# Nanobody variants against nicotine blue oxidoreductase

The target was nicotine blue oxidoreductase (nboR) from *Paenarthrobacter nicotinovorans*.

Target sequence: MGDTDLPCVTGVLLAAGAGKRLGRGPKALLPYRGRTLVEDAAETMLVGGCHEVVIVLGANAQAVCARANLEPYRIVVNHDWSSGMGSSYLAGDAAAHTKNHILVALVDQPGLSVTTVGRLLVSHRPGRISSAAYSSLDSPRVLRRGHPMVIDAGLRPAVASTVSGDAGARVFLRQKPWLVDLIDCSDESTGEDVDTVEQMYRLL

Starting nanobody sequence: EVQLLESGGGEVQPGGSLRLSCAASGFTFSSYAISWYRQAPGKQREWVSYIVSGGSTYSAESVKGRFTISRDNAKNTLYLQMSSLRAEDTAVYYCAREDEYKGMLTDYFDIWGQGTLVTVKP

This is the structural model for those sequences.
């Protein structure tokens, strides 16, 4: 089985937000594990098995590029970042080769691990979505969808069509839950994001 | 302090109509996406409909064409107009506040109400 015969996965890292709720500048530049959050996440995606990583920037893209070492990755600047995460998803999706699956991650989920990325890629089945999933504290036997998520190359147009606008990919997932495989990653992370000052402890 | 209070449930004949309301308080209602969910006895909660802060709406396939979500930001109130009701629509209906920023891939419910019962009689 040669490299040209295998479907490749493009990592799509959504990092366009301004970080306004935190008040600490762009989340992409928050310190995490000895570097910036964006550097850590992108490297994790690449080491975990993505063929390439596309980083979608928006708010303060120039500052992020000046302060983070992003040379190994492709950069897409989403000038429509303020309309919501959906426009950043569409920008990253458009940059990925049409034959590749995409692995979508958010920069503000600091618990991303090489193990989680690898598990998703190994578990992925053609024609489906493979979602990292995490136990709820209220219902520890119930898995809930989280990040990252692998979207099969064949499903990318349908997901993108649903995202066109202000809804995000959640509408597709809610309308077609039978296409989603939940991959338990509770051993690696809680799956929670950092959005507020109270949540900053998740970066330590 | 953040609260969502559902009302408008009741009994209805098949083919009938009901309008549910969800009164919001304790937050800037106009800045949030809001959803309706429902839970039938013995079943898991399922998504029904969603309206973003900008007004765009989305609905589950099972209710498309029958249910219409809307919002009145001046009254801090979310609505669900239900028509052509079927026995399978019998459930407790909940409204839920969602974060549009996080809505990409996560089913995330940070606040929701206590529910209102809709019963469609056979």
């Amino acid at each position: 089985m040669g490299d040209t015969d295998l479907p490749c996965v493009t990592g799509v890292l959504l990092a366009a937000g301004a970080g306004k709720r935190l008040g600490r500048g762009p989340k992409a530049l928050l310190p995490y594990r000895g570097r910036t959050l964006v550097e850590d996440a992108a490297e994790t995606m690449l080491v975990g098995g993505c063929h390439e990583v596309v980083i979608v920037l928006g708010a303060n893209a120039q500052a992020v590029c000046a302060r983070a070492n992003l040379e190994p990755y492709r950069i897409v600047v989403n000038h429509d970042w303020s309309s919501g995460m959906g426009s950043s998803y569409l920008a990253g999706d458009a940059a990925a080769h049409t034959k590749n699956h995409i692995l979508v991650a958010l920069v503000d989920q600091p618990g991303l691990s090489v193990t989680t990325v690898g598990r998703l890629l190994v578990s992925h089945r053609p024609g489906r979505i493979s979602s990292a999933a995490y136990s709820s504290l209220d219902s520890p036997r119930v898995l809930r969808r989280g990040h990252p998520m692998v979207i099969d190359a064949g499903l990318r147009p349908a997901v993108a069509s649903t995202v066109s606008g202000d809804a995000g990919a959640r509408v597709f997932l809610r309308q077609k839950p039978w296409l989603v495989d939940l991959i338990d990653c509770s051993d690696e992370s809680t799956g929670e994001d950092v959005d507020t000052v109270e949540q900053m402890y998740r970066l330590l | 302090e953040v609260q969502l209070l559902e009302s408008g449930g009741g009994e209805v004949q098949p083919g009938g109509s009901l309008r549910l309301s969800c009164a919001a308080s304790g937050f800037t209602f106009s800045s949030y996406a809001i959803s309706w969910y429902r839970q039938a006895p013995g079943k898991q909660r399922e998504w029904v409909s969603y309206i973003v802060s900008g007004g765009s709406t989305y609905s589950a396939e099972s209710v498309k064409g029958r249910f219409t979500i809307s919002r009145d930001n001046a009254k801090n109130t979310l609505y669900l107009q239900m028509s052509s009701l079927r026995a399978e629509d019998t459930a407790v209906y909940y409204c839920a506040r969602e974060d549009e920023y996080k809505g990409m891939l996560t089913d995330y419910f940070d606040i929701w109400g206590q529910g209102t019962l809709v019963t469609v009689k056979p």

No experiment stands behind the structures or binding outcomes described here; all are computed predictions.

## Round 1: Glu98Gln

Predicted affinity for Glu98Gln was severely compromised relative to the starting design. Glu98, in the binder's CDR3, had formed salt bridges with target Arg170 and Arg174, and with glutamine the complex could not be modelled reliably. Glutamine is similar in size but neutral, which suggests that this arginine pair needed a negative partner. The starting design was retained.

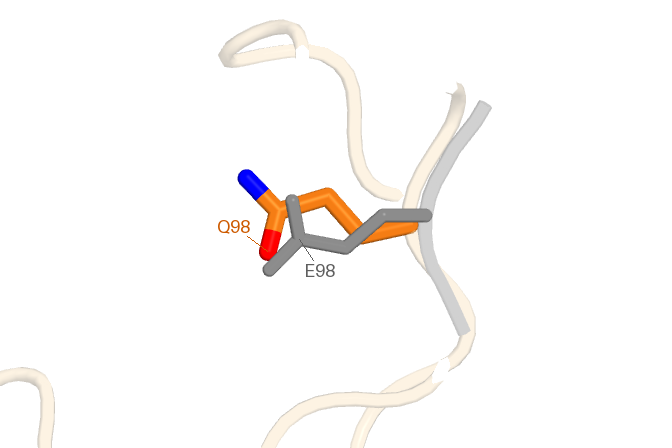
Glu98Gln, with the old binder laid onto the new pose and no target residue near enough to draw; close-ups show the old side chain in gray, the new in orange and target residues in blue. Throughout, dashed lines are the polar contacts of just the one model drawn; the text follows the consensus of the predictions, so the two can differ.

## Round 2: Tyr50Gln

Tyr50Gln was expected to leave binding much as it was. In CDR2, Tyr50 had rested against target Ala167 and Arg170 and hydrogen-bonded to the latter, whereas glutamine only grazed this surface. The binder shifted, and its Ala33 and Ser53 gained backbone hydrogen bonds to target Asp166, while its Ser56 lost a bond to that residue. The gains may have offset the losses. The mutation was not kept.

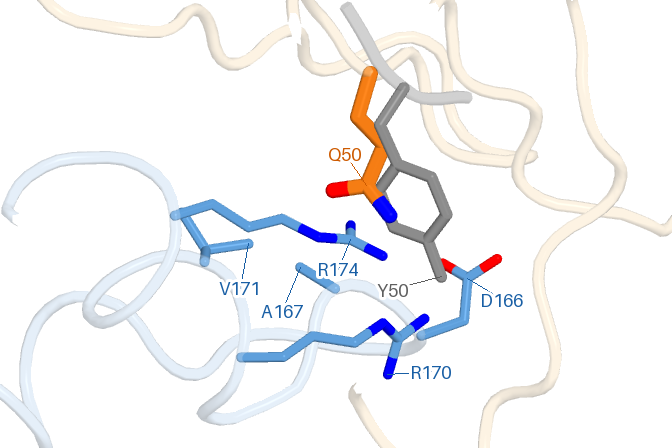
Tyr50Gln beside target Asp166, Ala167, Arg170, Val171 and Arg174.

## Round 3: Val52Ser

Against the target, the Val52Ser form was predicted to perform better than the starting design. Valine at this CDR2 position had lain against target Asp166; serine kept the contact and added a hydrogen bond. A small hydroxyl group probably suited the carboxylate better than a hydrocarbon did. Other contacts changed too: binder Ser35 gained a hydrogen bond to target Arg174, and binder Asp99 lost its salt bridge to target Arg21. This variant became the best design so far.

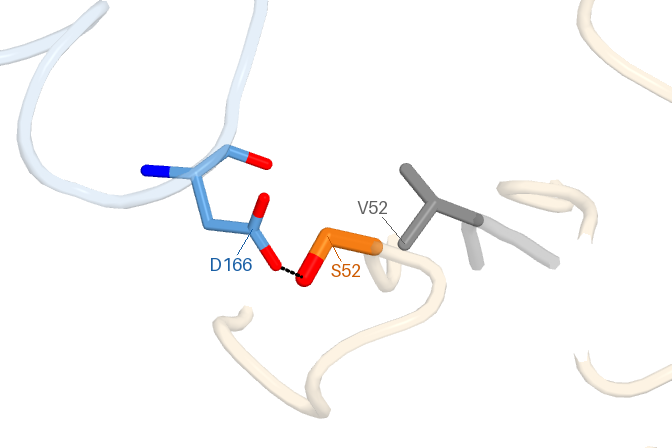
Val52Ser beside target Asp166.

## Round 4: Ser53Arg

With Ser53Arg, the modelled strength of interaction was essentially unaffected. Ser53, in CDR2, had scarcely reached target Asp166, and arginine formed a salt bridge with it. That aspartate already had partners on the binder, and the cost of desolvating and ordering a long side chain may have cancelled any benefit. Serine was retained.

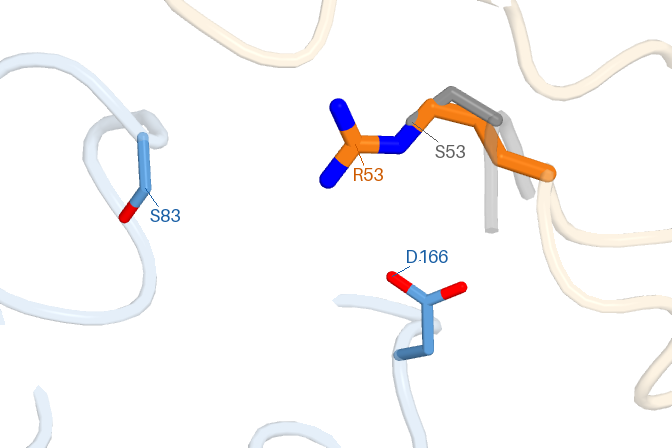
Ser53Arg with target Ser83 and Asp166.

## Round 5: Asp107Tyr

In the predictions, Asp107Tyr appeared to compromise binding severely. Asp107, in CDR3, had made salt bridges with target Arg145 and Arg174, and the tyrosine variant gave no dependable binding arrangement. Loss of charge was a likely cause, as with binder Glu98, although the bulk of the ring could also have contributed. The mutation was discarded.

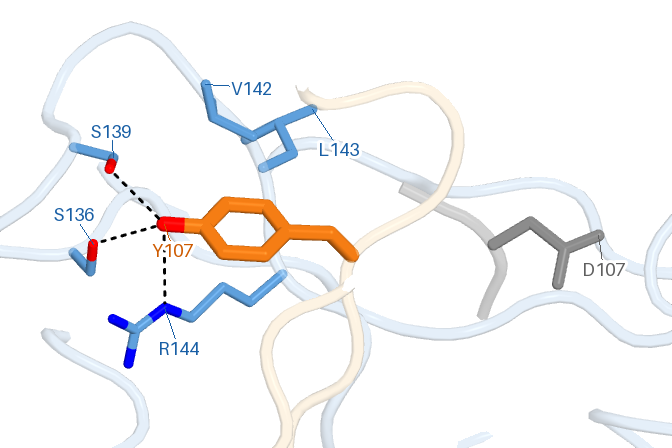
Asp107Tyr, with the old binder laid onto the new pose, near target Ser136, Ser139, Val142, Leu143 and Arg144.

## Round 6: Asp99Asn

Computed affinity for Asp99Asn fell far below that of the best design so far. In that design, CDR3 residue Asp99 made only marginal contact with target Arg170, yet the asparagine variant could not be placed on the target with confidence. The contacts did not explain so large an effect. The charge may have supported the loop's shape or attracted nearby target arginines at a distance. Aspartate stayed.

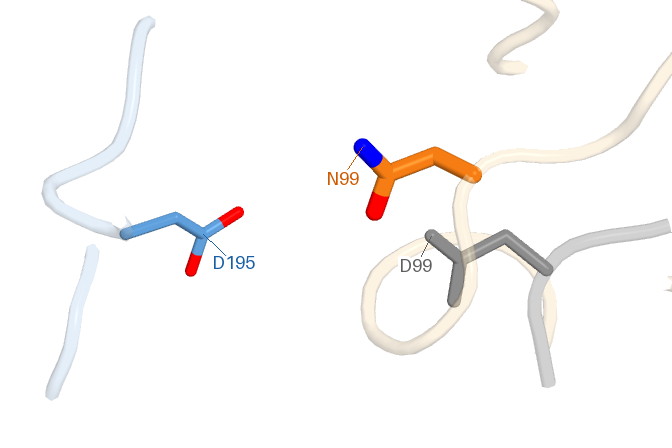
Asp99Asn with target Asp195.

## Round 7: Leu105Met

Leu105Met was expected to improve binding slightly. Leu105, in CDR3, had sat among target Val104, His147, Met149 and Ala169. Methionine kept these contacts, extended to target Tyr89 and Leu173, and made a hydrogen bond from its backbone to target Arg145. Its longer, more flexible side chain plausibly fitted this largely hydrophobic pocket a little better. The mutation was carried forward alongside Val52Ser.

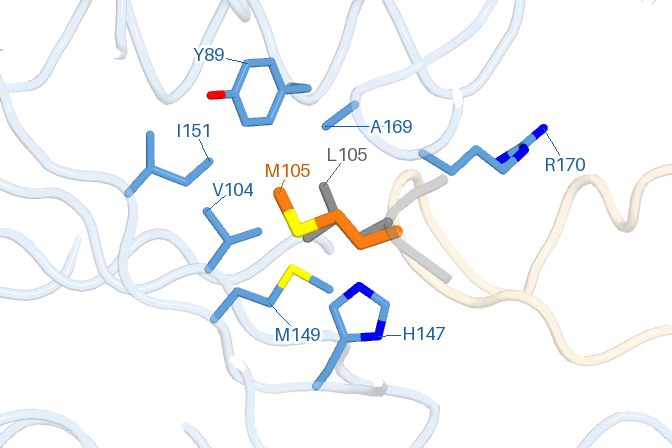
Leu105Met among target Tyr89, Val104, His147, Met149, Ile151, Ala169 and Arg170.

## Round 8: Met104Glu

The Met104Glu form was predicted to perform on a par with the best design so far. Met104, in the binder's CDR3, had contacted target Met85, Tyr89 and Ala169 and shared a main-chain hydrogen bond with Arg170. In a shifted pose, glutamate kept that bond and lost target Tyr89, but reached Gly86 and Gly168 and hydrogen-bonded to the Ala169 backbone. This polar interaction may have compensated for placing a charge in hydrophobic surroundings. The mutation was not adopted.

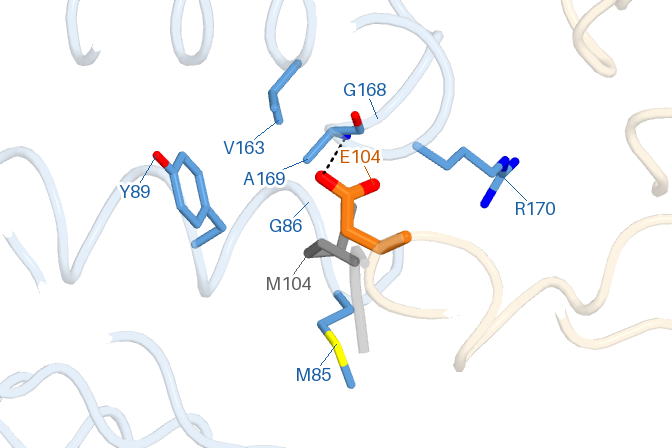
Met104Glu with target Met85, Gly86, Tyr89, Val163, Gly168, Ala169 and Arg170.

## Round 9: Met104Trp

Under Met104Trp, predicted binding was about the same. Tryptophan preserved methionine's contacts and also reached target Gly86 and Val163. The pose shifted, however, bringing binder Arg45 near the like-charged target Arg144 and costing binder Tyr50 its packing against target Ala167. These changes may have balanced the wider contact, and the best design so far remained unchanged.

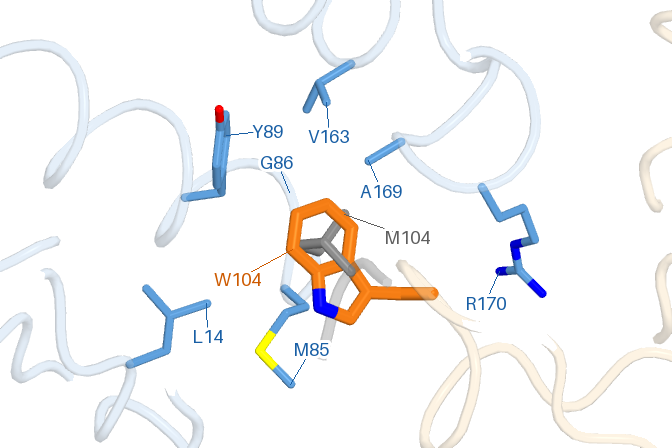
Met104Trp with target Leu14, Met85, Gly86, Tyr89, Val163, Ala169 and Arg170.

## Round 10: Ser59Gln

By computation, Ser59Gln appeared to be neutral. Both residues at this CDR2 position hydrogen-bonded to target Gln175 through their backbone, which probably explains why the side chain mattered little. New contacts elsewhere, including a salt bridge from binder Glu100 to target Arg170, brought no evident advantage. Serine was kept.

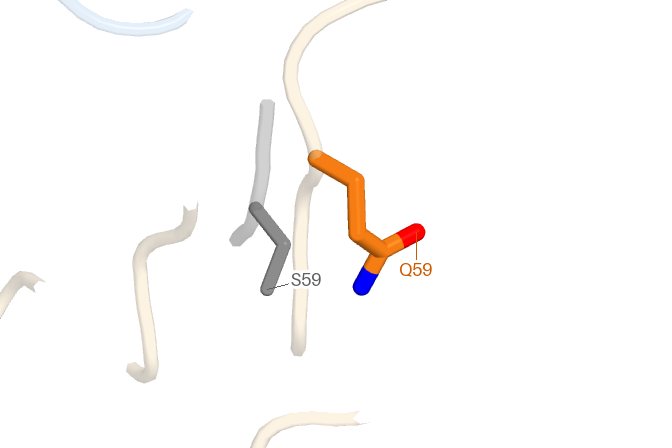
Ser59Gln, with no target residue close enough to be drawn.

## Round 11: Met104Tyr

Predicted affinity for Met104Tyr improved over the best design so far. Like methionine, tyrosine lay against target Met85 and Tyr89, but it also contacted Leu14, Gly86, His147 and Val163. It hydrogen-bonded to target His147, and its main chain paired with those of Ala169 and Arg170. Since neither tryptophan nor glutamate had helped, the advantage probably came from combining a well-fitting ring with a suitably placed hydroxyl, rather than from bulk or polarity alone. The mutation was carried forward.

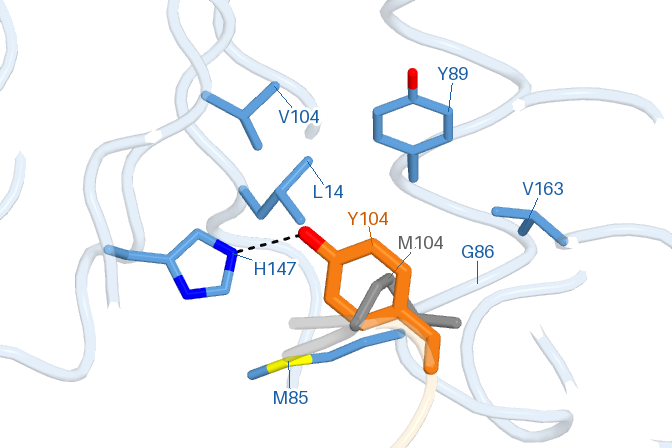
Met104Tyr among target Leu14, Met85, Gly86, Tyr89, Val104, His147 and Val163.

## Round 12: Tyr104Ile

Tyr104Ile was expected to weaken binding. Isoleucine retained the main-chain hydrogen bonds and the contacts with target Met85 and Tyr89, and it touched Gly168. It gave up the packing against target Leu14, Gly86, His147 and Val163, along with the hydrogen bond to His147. A shorter, branched hydrocarbon apparently could not replace the reach and polar tip of tyrosine, which was retained.

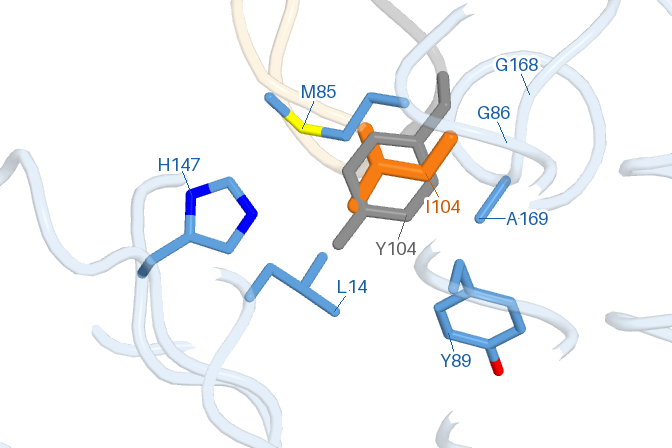
Tyr104Ile with target Leu14, Met85, Gly86, Tyr89, His147, Gly168 and Ala169.

## Round 13: Tyr101Leu

Against the target, the Tyr101Leu form was predicted to perform worse than the best design so far. Tyr101, in CDR3, had covered target Gly84 and Met85. Leucine kept the main-chain bond to Met85 but settled against target Ser83 and Gly84. A flat ring may have suited this surface better, although hydrogen bonds were also lost from binder Tyr50 to target Arg170 and from binder Tyr58 to target Asp166. The mutation was dropped.

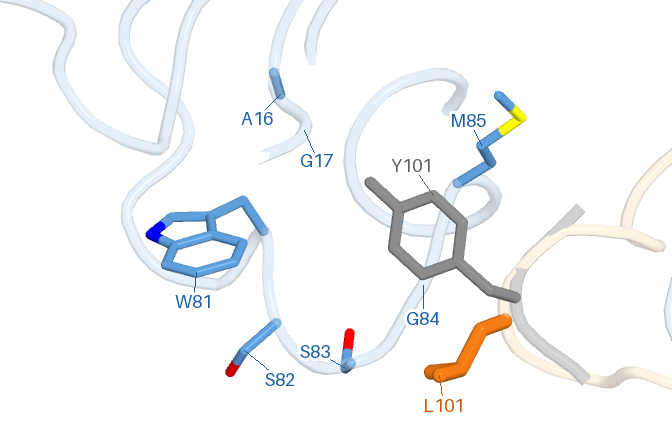
Tyr101Leu with target Ala16, Gly17, Trp81, Ser82, Ser83, Gly84 and Met85.

## Round 14: Phe109Gln

With Phe109Gln, the modelled interaction with the target was disfavoured. Both side chains at this CDR3 position only brushed target Arg174, so their direct contacts did not explain the result. Elsewhere, binder Ser35 and Tyr50 lost hydrogen bonds to target Arg174 and the Asp166 backbone, respectively. Phenylalanine may have helped to hold the loop in shape, and it was retained.

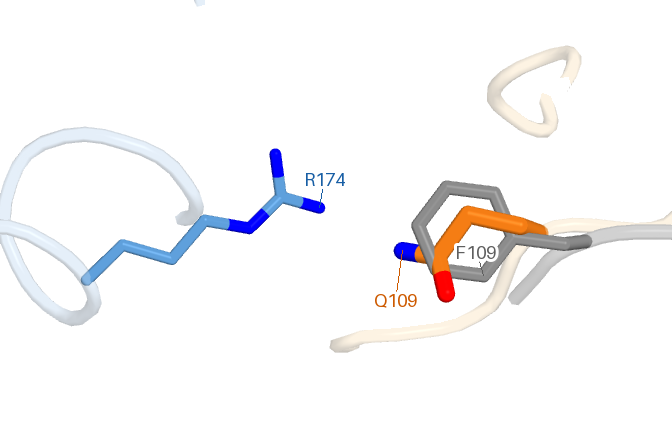
Phe109Gln beside target Arg174.

## Val52Ser + Met104Tyr + Leu105Met

The best design overall carried Val52Ser + Met104Tyr + Leu105Met. It was predicted to bind far better than the starting design, with moderate confidence in the modelled interface.

Final nanobody sequence: EVQLLESGGGEVQPGGSLRLSCAASGFTFSSYAISWYRQAPGKQREWVSYISSGGSTYSAESVKGRFTISRDNAKNTLYLQMSSLRAEDTAVYYCAREDEYKGYMTDYFDIWGQGTLVTVKP

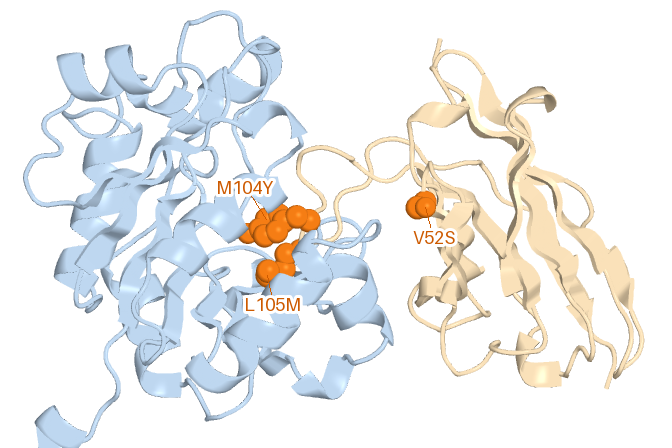
The whole final complex, with the target in pale blue, the binder in pale orange and the side chains of Val52Ser + Met104Tyr + Leu105Met as orange spheres.

Above all, the predictions favoured keeping the acidic residues at binder positions 98, 99 and 107. Glu98 and Asp107 paired with the target's cluster of Arg145, Arg170 and Arg174, while Asp99 mattered for less evident reasons. Each neutral replacement tried at these positions was very costly, even when it preserved size.

Around the target pocket lined by Met85, Tyr89, His147 and Met149, the predictions favoured tyrosine at binder position 104, where it could both pack and hydrogen-bond, and slightly preferred a flexible methionine to leucine at 105. Opposite target Asp166, they favoured a small hydrogen-bond donor, serine, at binder position 52.

The substitutions tried at binder positions 50, 53 and 59 were tolerated without benefit, so an added contact was not in itself a sign of improvement. The predictions argued against removing the anchoring negative charges and against exchanging the binder's Tyr101, Tyr104 or Phe109 for the smaller, non-aromatic side chains tried there.